# Fitting a nanobody to PRTRC system protein C

An aspartate on a helix of bacterial PRTRC system protein C offers a negative charge beside a stretch of leucines and valine. Together with a nearby loop, this helix is the site for a 125-residue nanobody. Every structure here is a computer model, and every outcome reflects a computed rating of the interface rather than a measurement.

Target sequence: MALQVSGLPRKFEIKVGGTITTVDDPNPSLTPENVRDLLAVTYPEITSGSVQGPEMKKDCVLYKITSVVGVKG

Starting nanobody: QVQLQESGGGTVQPGGSLKLSCSAAPESTGNIAFMGWFRQAPGQEREFVAGILRAKGKLYYADSVKGRFTISRDNAMNAVYLQMNSVKAEDTAVYYCAAITRYIYGGHLSFTNYWGQGTQVTVSS

Predicted structure:
Amino acid sequence: MALQVSGLPRKFEIKVGGTITTVDDPNPSLTPENVRDLLAVTYPEITSGSVQGPEMKKDCVLYKITSVVGVKG
Amino acid sequence: QVQLQESGGGTVQPGGSLKLSCSAAPESTGNIAFMGWFRQAPGQEREFVAGILRAKGKLYYADSVKGRFTISRDNAMNAVYLQMNSVKAEDTAVYYCAAITRYIYGGHLSFTNYWGQGTQVTVSS
């Protein structure tokens, strides 16, 4: 039996104060919104922020998380 | 690192109730950001059931268990509990407690997942 998991790893891009940081998926069984809230412990600016995606990339599935107020304020 | 002890599994009739417990040693809990429950039925992938975020105490539930299961914690989040009410045959699975820790080194955020051994819940007439 050949099991082919076709899912690519998820990556989460956060934008805080004009800086873009990419974080590896904390747990693949969590929803992207769960992941946003987990990350908000470290990056409070993204609390309740918008989760955009999924966006298929060559090597991952990308989600983008922004603050409630846009960075171009 | 984090060692989790699960208890409370067993056999329960449809419509019945069961309470699962999961604890971590107090000295190992400082970096736990999230604790919760996942389950895996035979032939299925492991799925999220319910969880609690340490910082704000926010509770999360899979749609399939909302209104029937309740997650709770002790004050220090050394333990989490899953109250399973109105159980159905589809709730039969091995239930795993999980803890997600986070740390920052040199500005890099990292996560580690710790899993319990699993406890069997069987819903049968």
């Amino acid at each position: 039996m050949a099991l082919q998991v076709s899912g690519l790893p998820r990556k989460f891009e956060i934008k805080v104060g004009g800086t873009i940081t990419t974080v590896d998926d904390p747990n693949p069984s969590l929803t992207p919104e769960n992941v946003r809230d987990l990350l908000a412990v470290t990056y409070p600016e993204i609390t309740s922020g918008s989760v955009q995606g999924p966006e298929m990339k060559k090597d991952c599935v990308l989600y983008k998380i922004t603050s409630v107020v846009g960075v171009k304020g | 690192q984090v060692q989790l002890q699960e208890s409370g599994g067993g056999t329960v009739q449809p419509g019945g109730s069961l309470k699962l417990s999961c604890s971590a040693a107090p000295e190992s809990t400082g970096n736990i950001a999230f604790m919760g429950w996942f389950r895996q039925a035979p032939g299925q992938e492991r799925e999220f059931v319910a969880g609690i975020l340490r910082a704000k105490g926010k509770l999360y539930y899979a749609d399939s268990v909302k209104g029937r299961f309740t997650i709770s914690r002790d004050n220090a989040m050394n333990a989490v509990y899953l109250q399973m009410n109105s159980v159905k045959a589809e709730d039969t699975a091995v239930y795993y407690c999980a803890a997600i820790t986070r740390y920052i080194y040199g500005g890099h955020l990292s996560f580690t997942n710790y899993w319990g051994q699993g406890t069997q819940v069987t819903v049968s007439s």

Residues are numbered sequentially along each chain, without an antibody numbering scheme. All mutations are in the binder, and each mutant is built on and compared with the best design so far.

## 1. Positions 35 and 105

Does the mutant with M35→I and Y105→I improve binding to the target? Yes, an improvement is predicted. Neither position, in CDR1 and CDR3 respectively, steadily touches the target before or after. Elsewhere, binder I100 gains target L30 while binder L109 loses target Y43. The effect may be indirect, and neither mutation can be credited alone. Both carry forward.

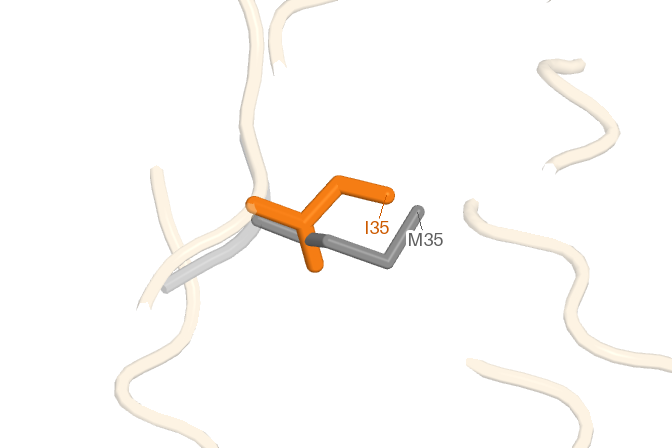
M35→I, with no target residue near enough to draw; close-ups show old side chains gray, new ones orange and target residues blue. These views use one predicted model apiece and draw its polar contacts as dashes; the text follows the consensus of the predictions, so the two can differ.

## 2. Position 100

Does I100→F disrupt association with the target? Yes, the model predicts disruption. The CDR3 isoleucine lies against target N27, L30 and L38, whereas the mutant cannot be placed with confidence. An aromatic ring may fit this space poorly, though no reliable structure confirms that. Isoleucine stays.

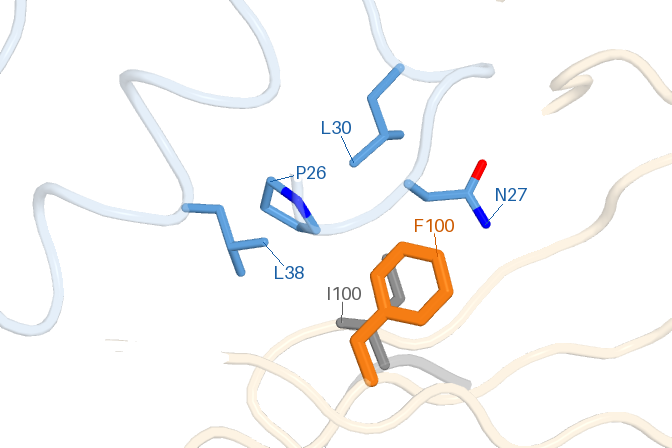
I100→F with target P26, N27, L30 and L38.

## 3. Position 103

With Y103→H, is binding tightened or loosened? Seemingly neither, by the prediction. Neither ring makes steady contact with the target from this CDR3 position, and framework F38 loses its contact with target N27 at no apparent cost. Tyrosine is kept.

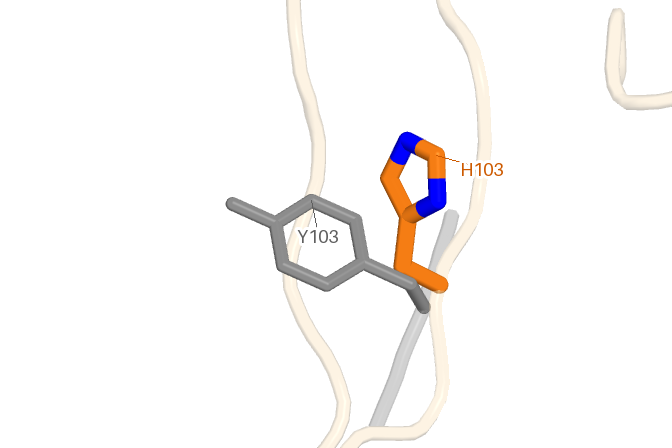
Y103→H, with no target residue close enough to draw.

## 4. Position 60

Does Y60→H enhance binding? No, predicted binding is essentially unaltered. The CDR2 tyrosine rests against target N34 and D37 and hydrogen-bonds to D37. Histidine still touches D37 but bonds to N34, so one polar contact plausibly substitutes for the other. Tyrosine remains.

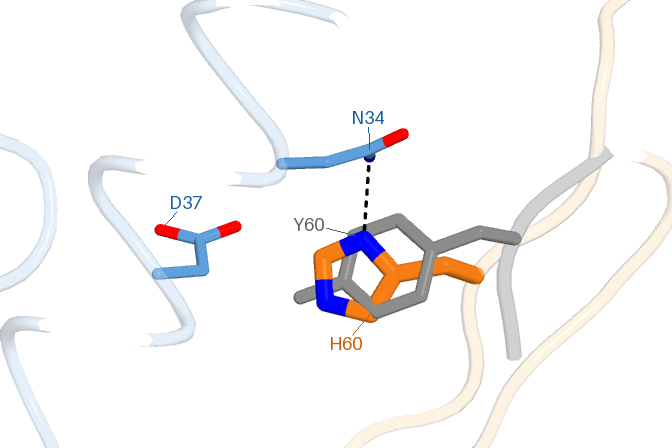
Y60→H with target N34 and D37.

## 5. Position 34

Does the F34→M mutant outperform the best design so far at binding? No, they are predicted to perform alike. Both side chains reach from CDR1 to target L30, which suggests that a flexible hydrophobic chain covers this leucine about as well as a ring. The mutation is not adopted.

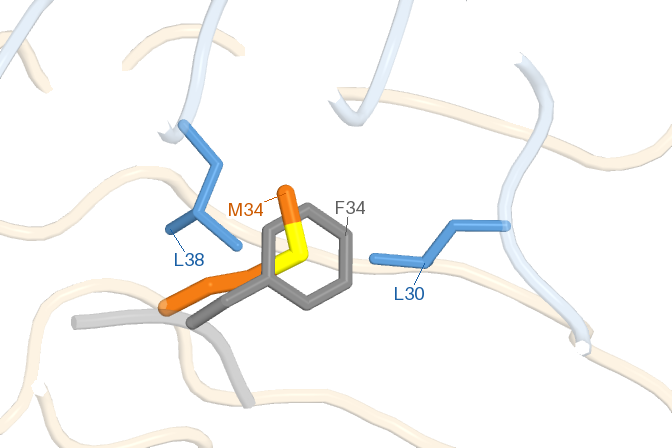
F34→M with target L30 and L38.

## 6. Position 53

Does L53→F impair binding? No, computed binding is left intact. Phenylalanine keeps this CDR2 position's contacts with target D37 and L38 and adds N34. Binder A33 and A55 also gain contacts on the helix, but binder F34 and I100 both lose target L30. The gains and losses may cancel, and leucine stays.

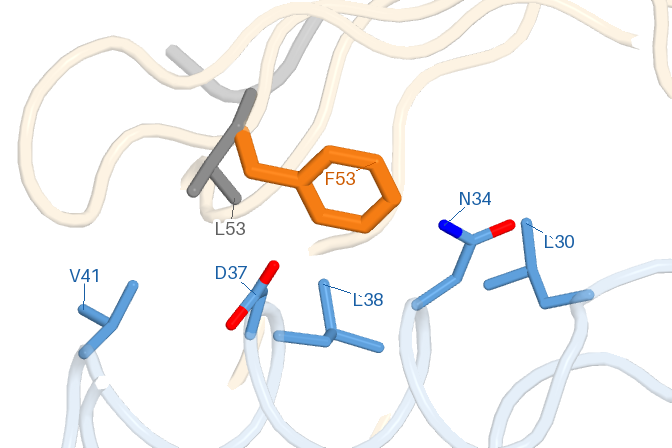
L53→F with target L30, N34, D37, L38 and V41.

## 7. Position 33

Is the A33→L mutant an improvement in binding? Yes, according to the model. The CDR1 alanine only grazes target L38, while leucine settles against both L38 and V41. Neighbors adjust too: binder F34 gains L38, and binder L53 shifts from L38 to V41. The longer side chain probably buries more of the helix's hydrophobic face, and it carries forward.

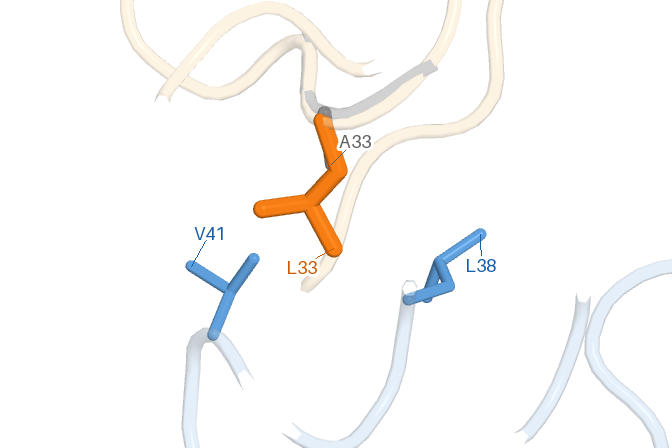
A33→L with target L38 and V41.

## 8. Position 111

Does F111→L disrupt the binder's association with the target? Yes, weaker association is predicted. The CDR3 phenylalanine spans target V23, P26, L38 and L39, but leucine reaches only V23 and P26. Binder N113 also loses its hydrogen bond to the target P26 backbone. The larger ring appears necessary to bridge this broad hydrophobic patch, and it is retained.

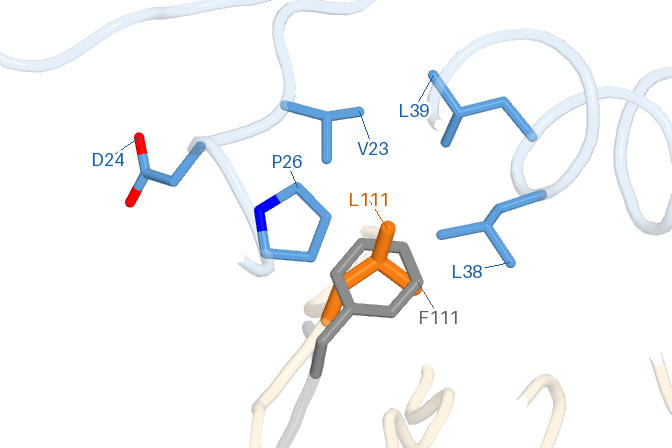
F111→L with target V23, D24, P26, L38 and L39.

## 9. Position 101

With T101→V, does binding tighten or loosen? It tightens, by the look of the model. This CDR3 residue has no steady target contact in either form, and the swap simply replaces a hydroxyl with a methyl group. Binder L53 regains target L38 as binder F111 loses it, which does not clearly explain the gain. Valine carries forward.

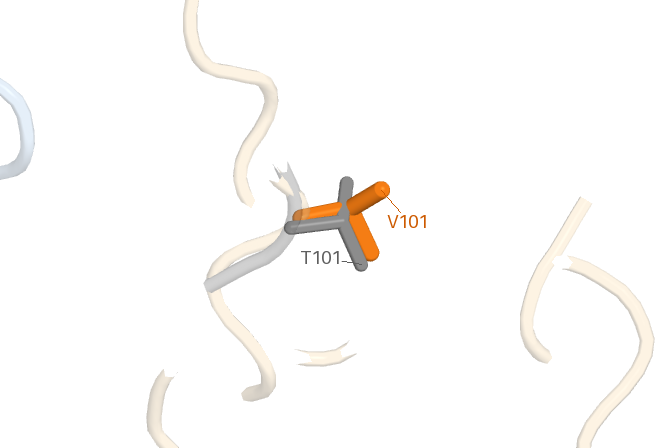
T101→V, with no target residue within drawing range.

## 10. Position 55

Does the A55→M mutant enhance binding? No, it reduces predicted binding. The CDR2 alanine sits against target V41, which methionine hardly brushes despite its length. A small side chain seems to suit this close approach to the helix, so alanine stays.

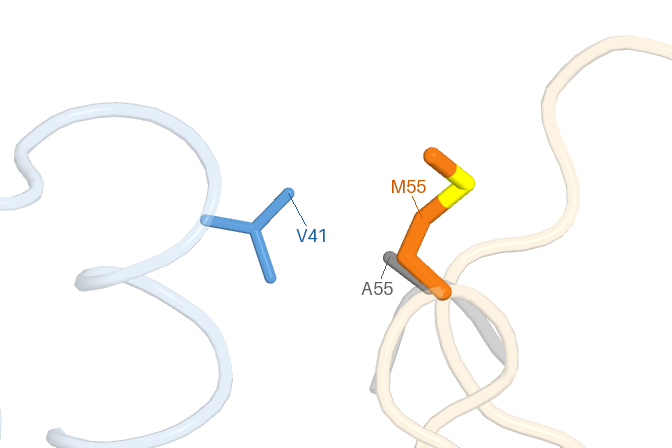
A55→M with target V41.

## 11. Positions 34 and 60

Does the mutant with F34→W and Y60→F outperform the best design so far? No, it is predicted to bind far worse. Tryptophan keeps the contacts with target L30 and L38. Phenylalanine at 60 still touches target D37 but loses the hydrogen bond to it and the contact with N34. Framework R46 also loses a backbone hydrogen bond with target S29.

Unlike histidine earlier, phenylalanine offers no replacement polar bond, but tryptophan's bulk could equally be responsible. The two effects cannot be separated, and both mutations are dropped.

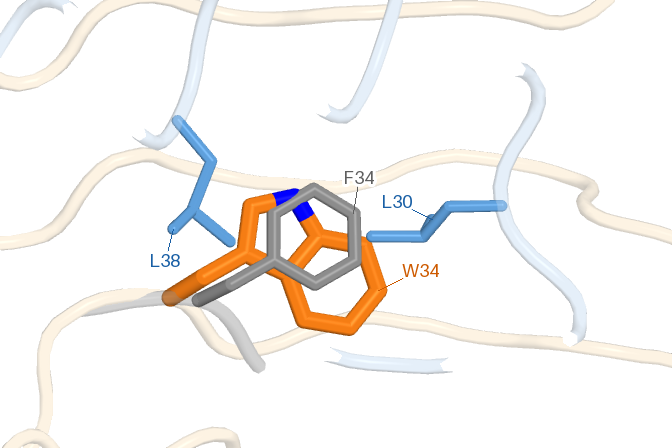
F34→W with target L30 and L38.

## 12. Position 102

Does R102→Y impair binding? Yes, predicted binding is severely impaired. The CDR3 arginine hydrogen-bonds to target T42, while tyrosine finds no steady partner. That lost bond need not be the cause, since a bulky ring might also unsettle the binder's loop. The mutation is discarded.

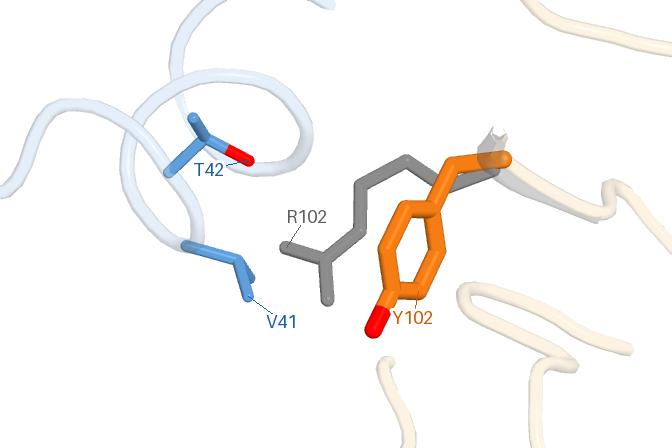
R102→Y with target V41 and T42.

## 13. Position 100

Does I100→P represent an improvement in binding? No, a large regression is predicted. Isoleucine at this stage touches target N27, and the proline mutant yields no trustworthy binding arrangement. Proline restricts the backbone and removes its amide hydrogen, which may distort the base of CDR3. Isoleucine is kept.

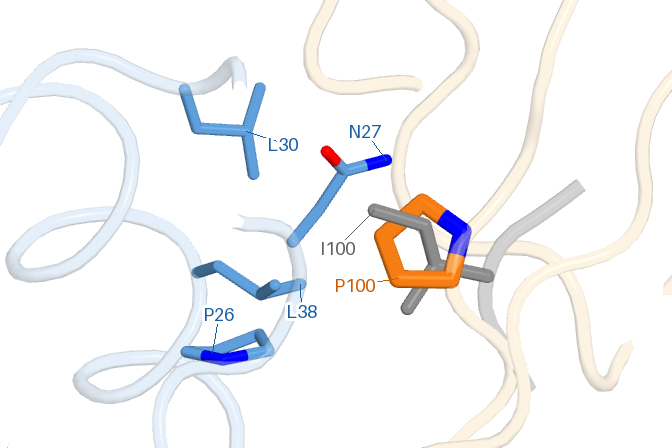
I100→P with target P26, N27, L30 and L38.

## 14. Position 102

Does R102→P disrupt association? No, the model says association is promoted. Like tyrosine, proline gives up the hydrogen bond to target T42 and makes no steady contact, so losing that bond cannot by itself explain tyrosine's result. Binder L109 also loses target Y43. The contacts do not account for the gain, but proline may favor a useful CDR3 shape. It carries forward.

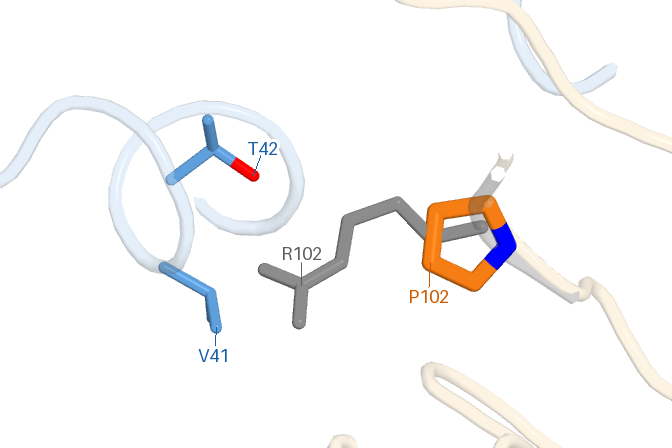
R102→P with target V41 and T42.

## 15. Position 103

With Y103→H, now beside the new proline, is binding tightened or loosened? Seemingly neither, in the computed comparison. Both residues again lack steady target contacts, so the position appears indifferent to this swap. Tyrosine stays.

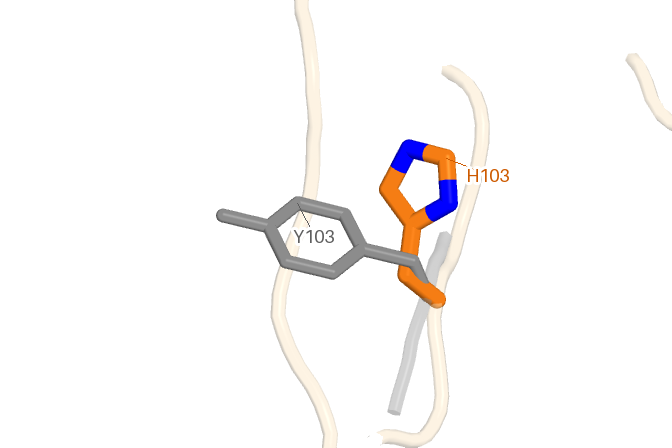
Y103→H, with no target residue near enough to show.

## 16. Position 109

Does L109→I enhance binding? No, it is expected to reduce binding. Isoleucine keeps this CDR3 position's contacts with target V23 and T42 and adds Y43, while binder Y60 loses target N34. The added contact evidently does not ensure a better fit, and branching nearer the backbone may suit the loop less well. Leucine remains.

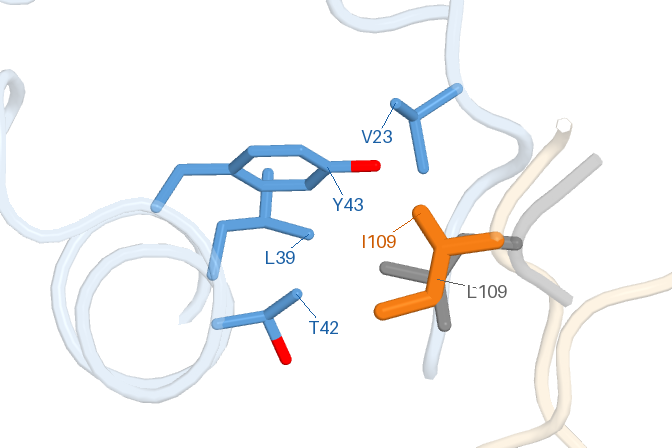
L109→I with target V23, L39, T42 and Y43.

## 17. Position 30

Does the G30→P mutant bind better than the best design so far? No, their predicted performance is alike. Neither residue steadily contacts the target, and stiffening this part of CDR1 brings no evident benefit. Glycine is retained.

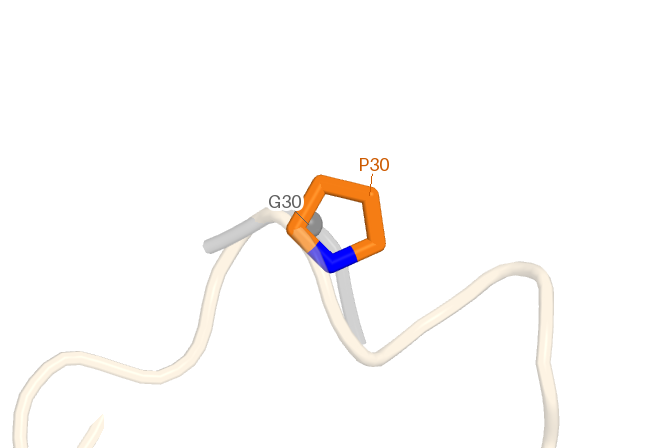
G30→P, with no target residue close enough to appear.

## 18. Position 113

Does N113→M impair binding? Yes, the predicted impairment is large. The CDR3 asparagine hydrogen-bonds to target N27 and to the backbone of target P26. Methionine cannot replace those bonds and only skims both residues, while binder F34 and F38 lose target L30. Asparagine probably anchors the binder on this loop, and it stays.

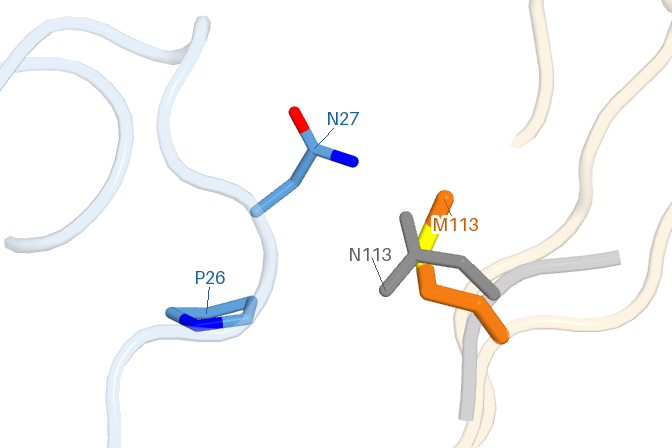
N113→M with target P26 and N27.

## The resulting design

The best design overall is mutant 14, carrying A33→L, M35→I, T101→V, R102→P and Y105→I. It is predicted to bind far better than the starting nanobody, with a confidently modelled interface.

Final sequence: QVQLQESGGGTVQPGGSLKLSCSAAPESTGNILFIGWFRQAPGQEREFVAGILRAKGKLYYADSVKGRFTISRDNAMNAVYLQMNSVKAEDTAVYYCAAIVPYIIGGHLSFTNYWGQGTQVTVSS

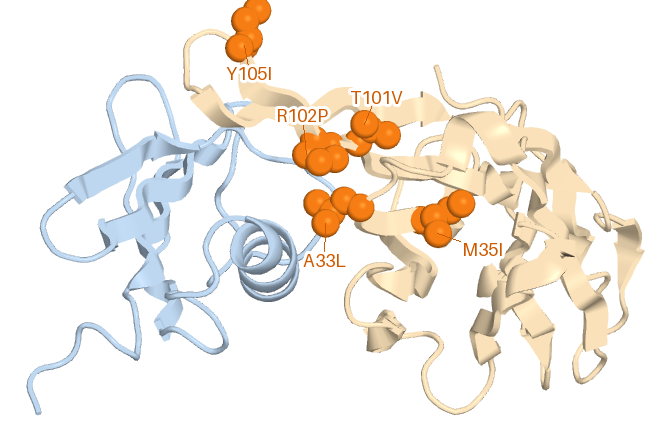
The final complex, with the target pale blue, the binder pale orange and side chains that differ from the start as orange spheres.

## What this target wants

The predictions favor hydrophobic cover for the target's helix: leucine at binder 33 against L38 and V41, a small alanine at 55, and leucine or phenylalanine at 53. They also favor phenylalanine at binder 111 across target V23, P26 and L39, leucine at 109 and isoleucine at 100. Target L30 is covered by framework F38 and F48 and by phenylalanine at 34, where methionine also serves.

Among polar contacts, the clearest predicted preference is asparagine at binder 113, bonded to target P26 and N27. Tyrosine or histidine at binder 60 can bond to target D37 or N34, respectively. Binder K58 forms a salt bridge with D37, though its contribution is untested.

Residues without steady contacts count too, as the models favor binder V101, P102 and the I35 and I105 pair. They argue against phenylalanine or proline at 100, tyrosine at 102, methionine at 55 or 113, isoleucine at 109, leucine at 111, and tryptophan at 34 combined with phenylalanine at 60.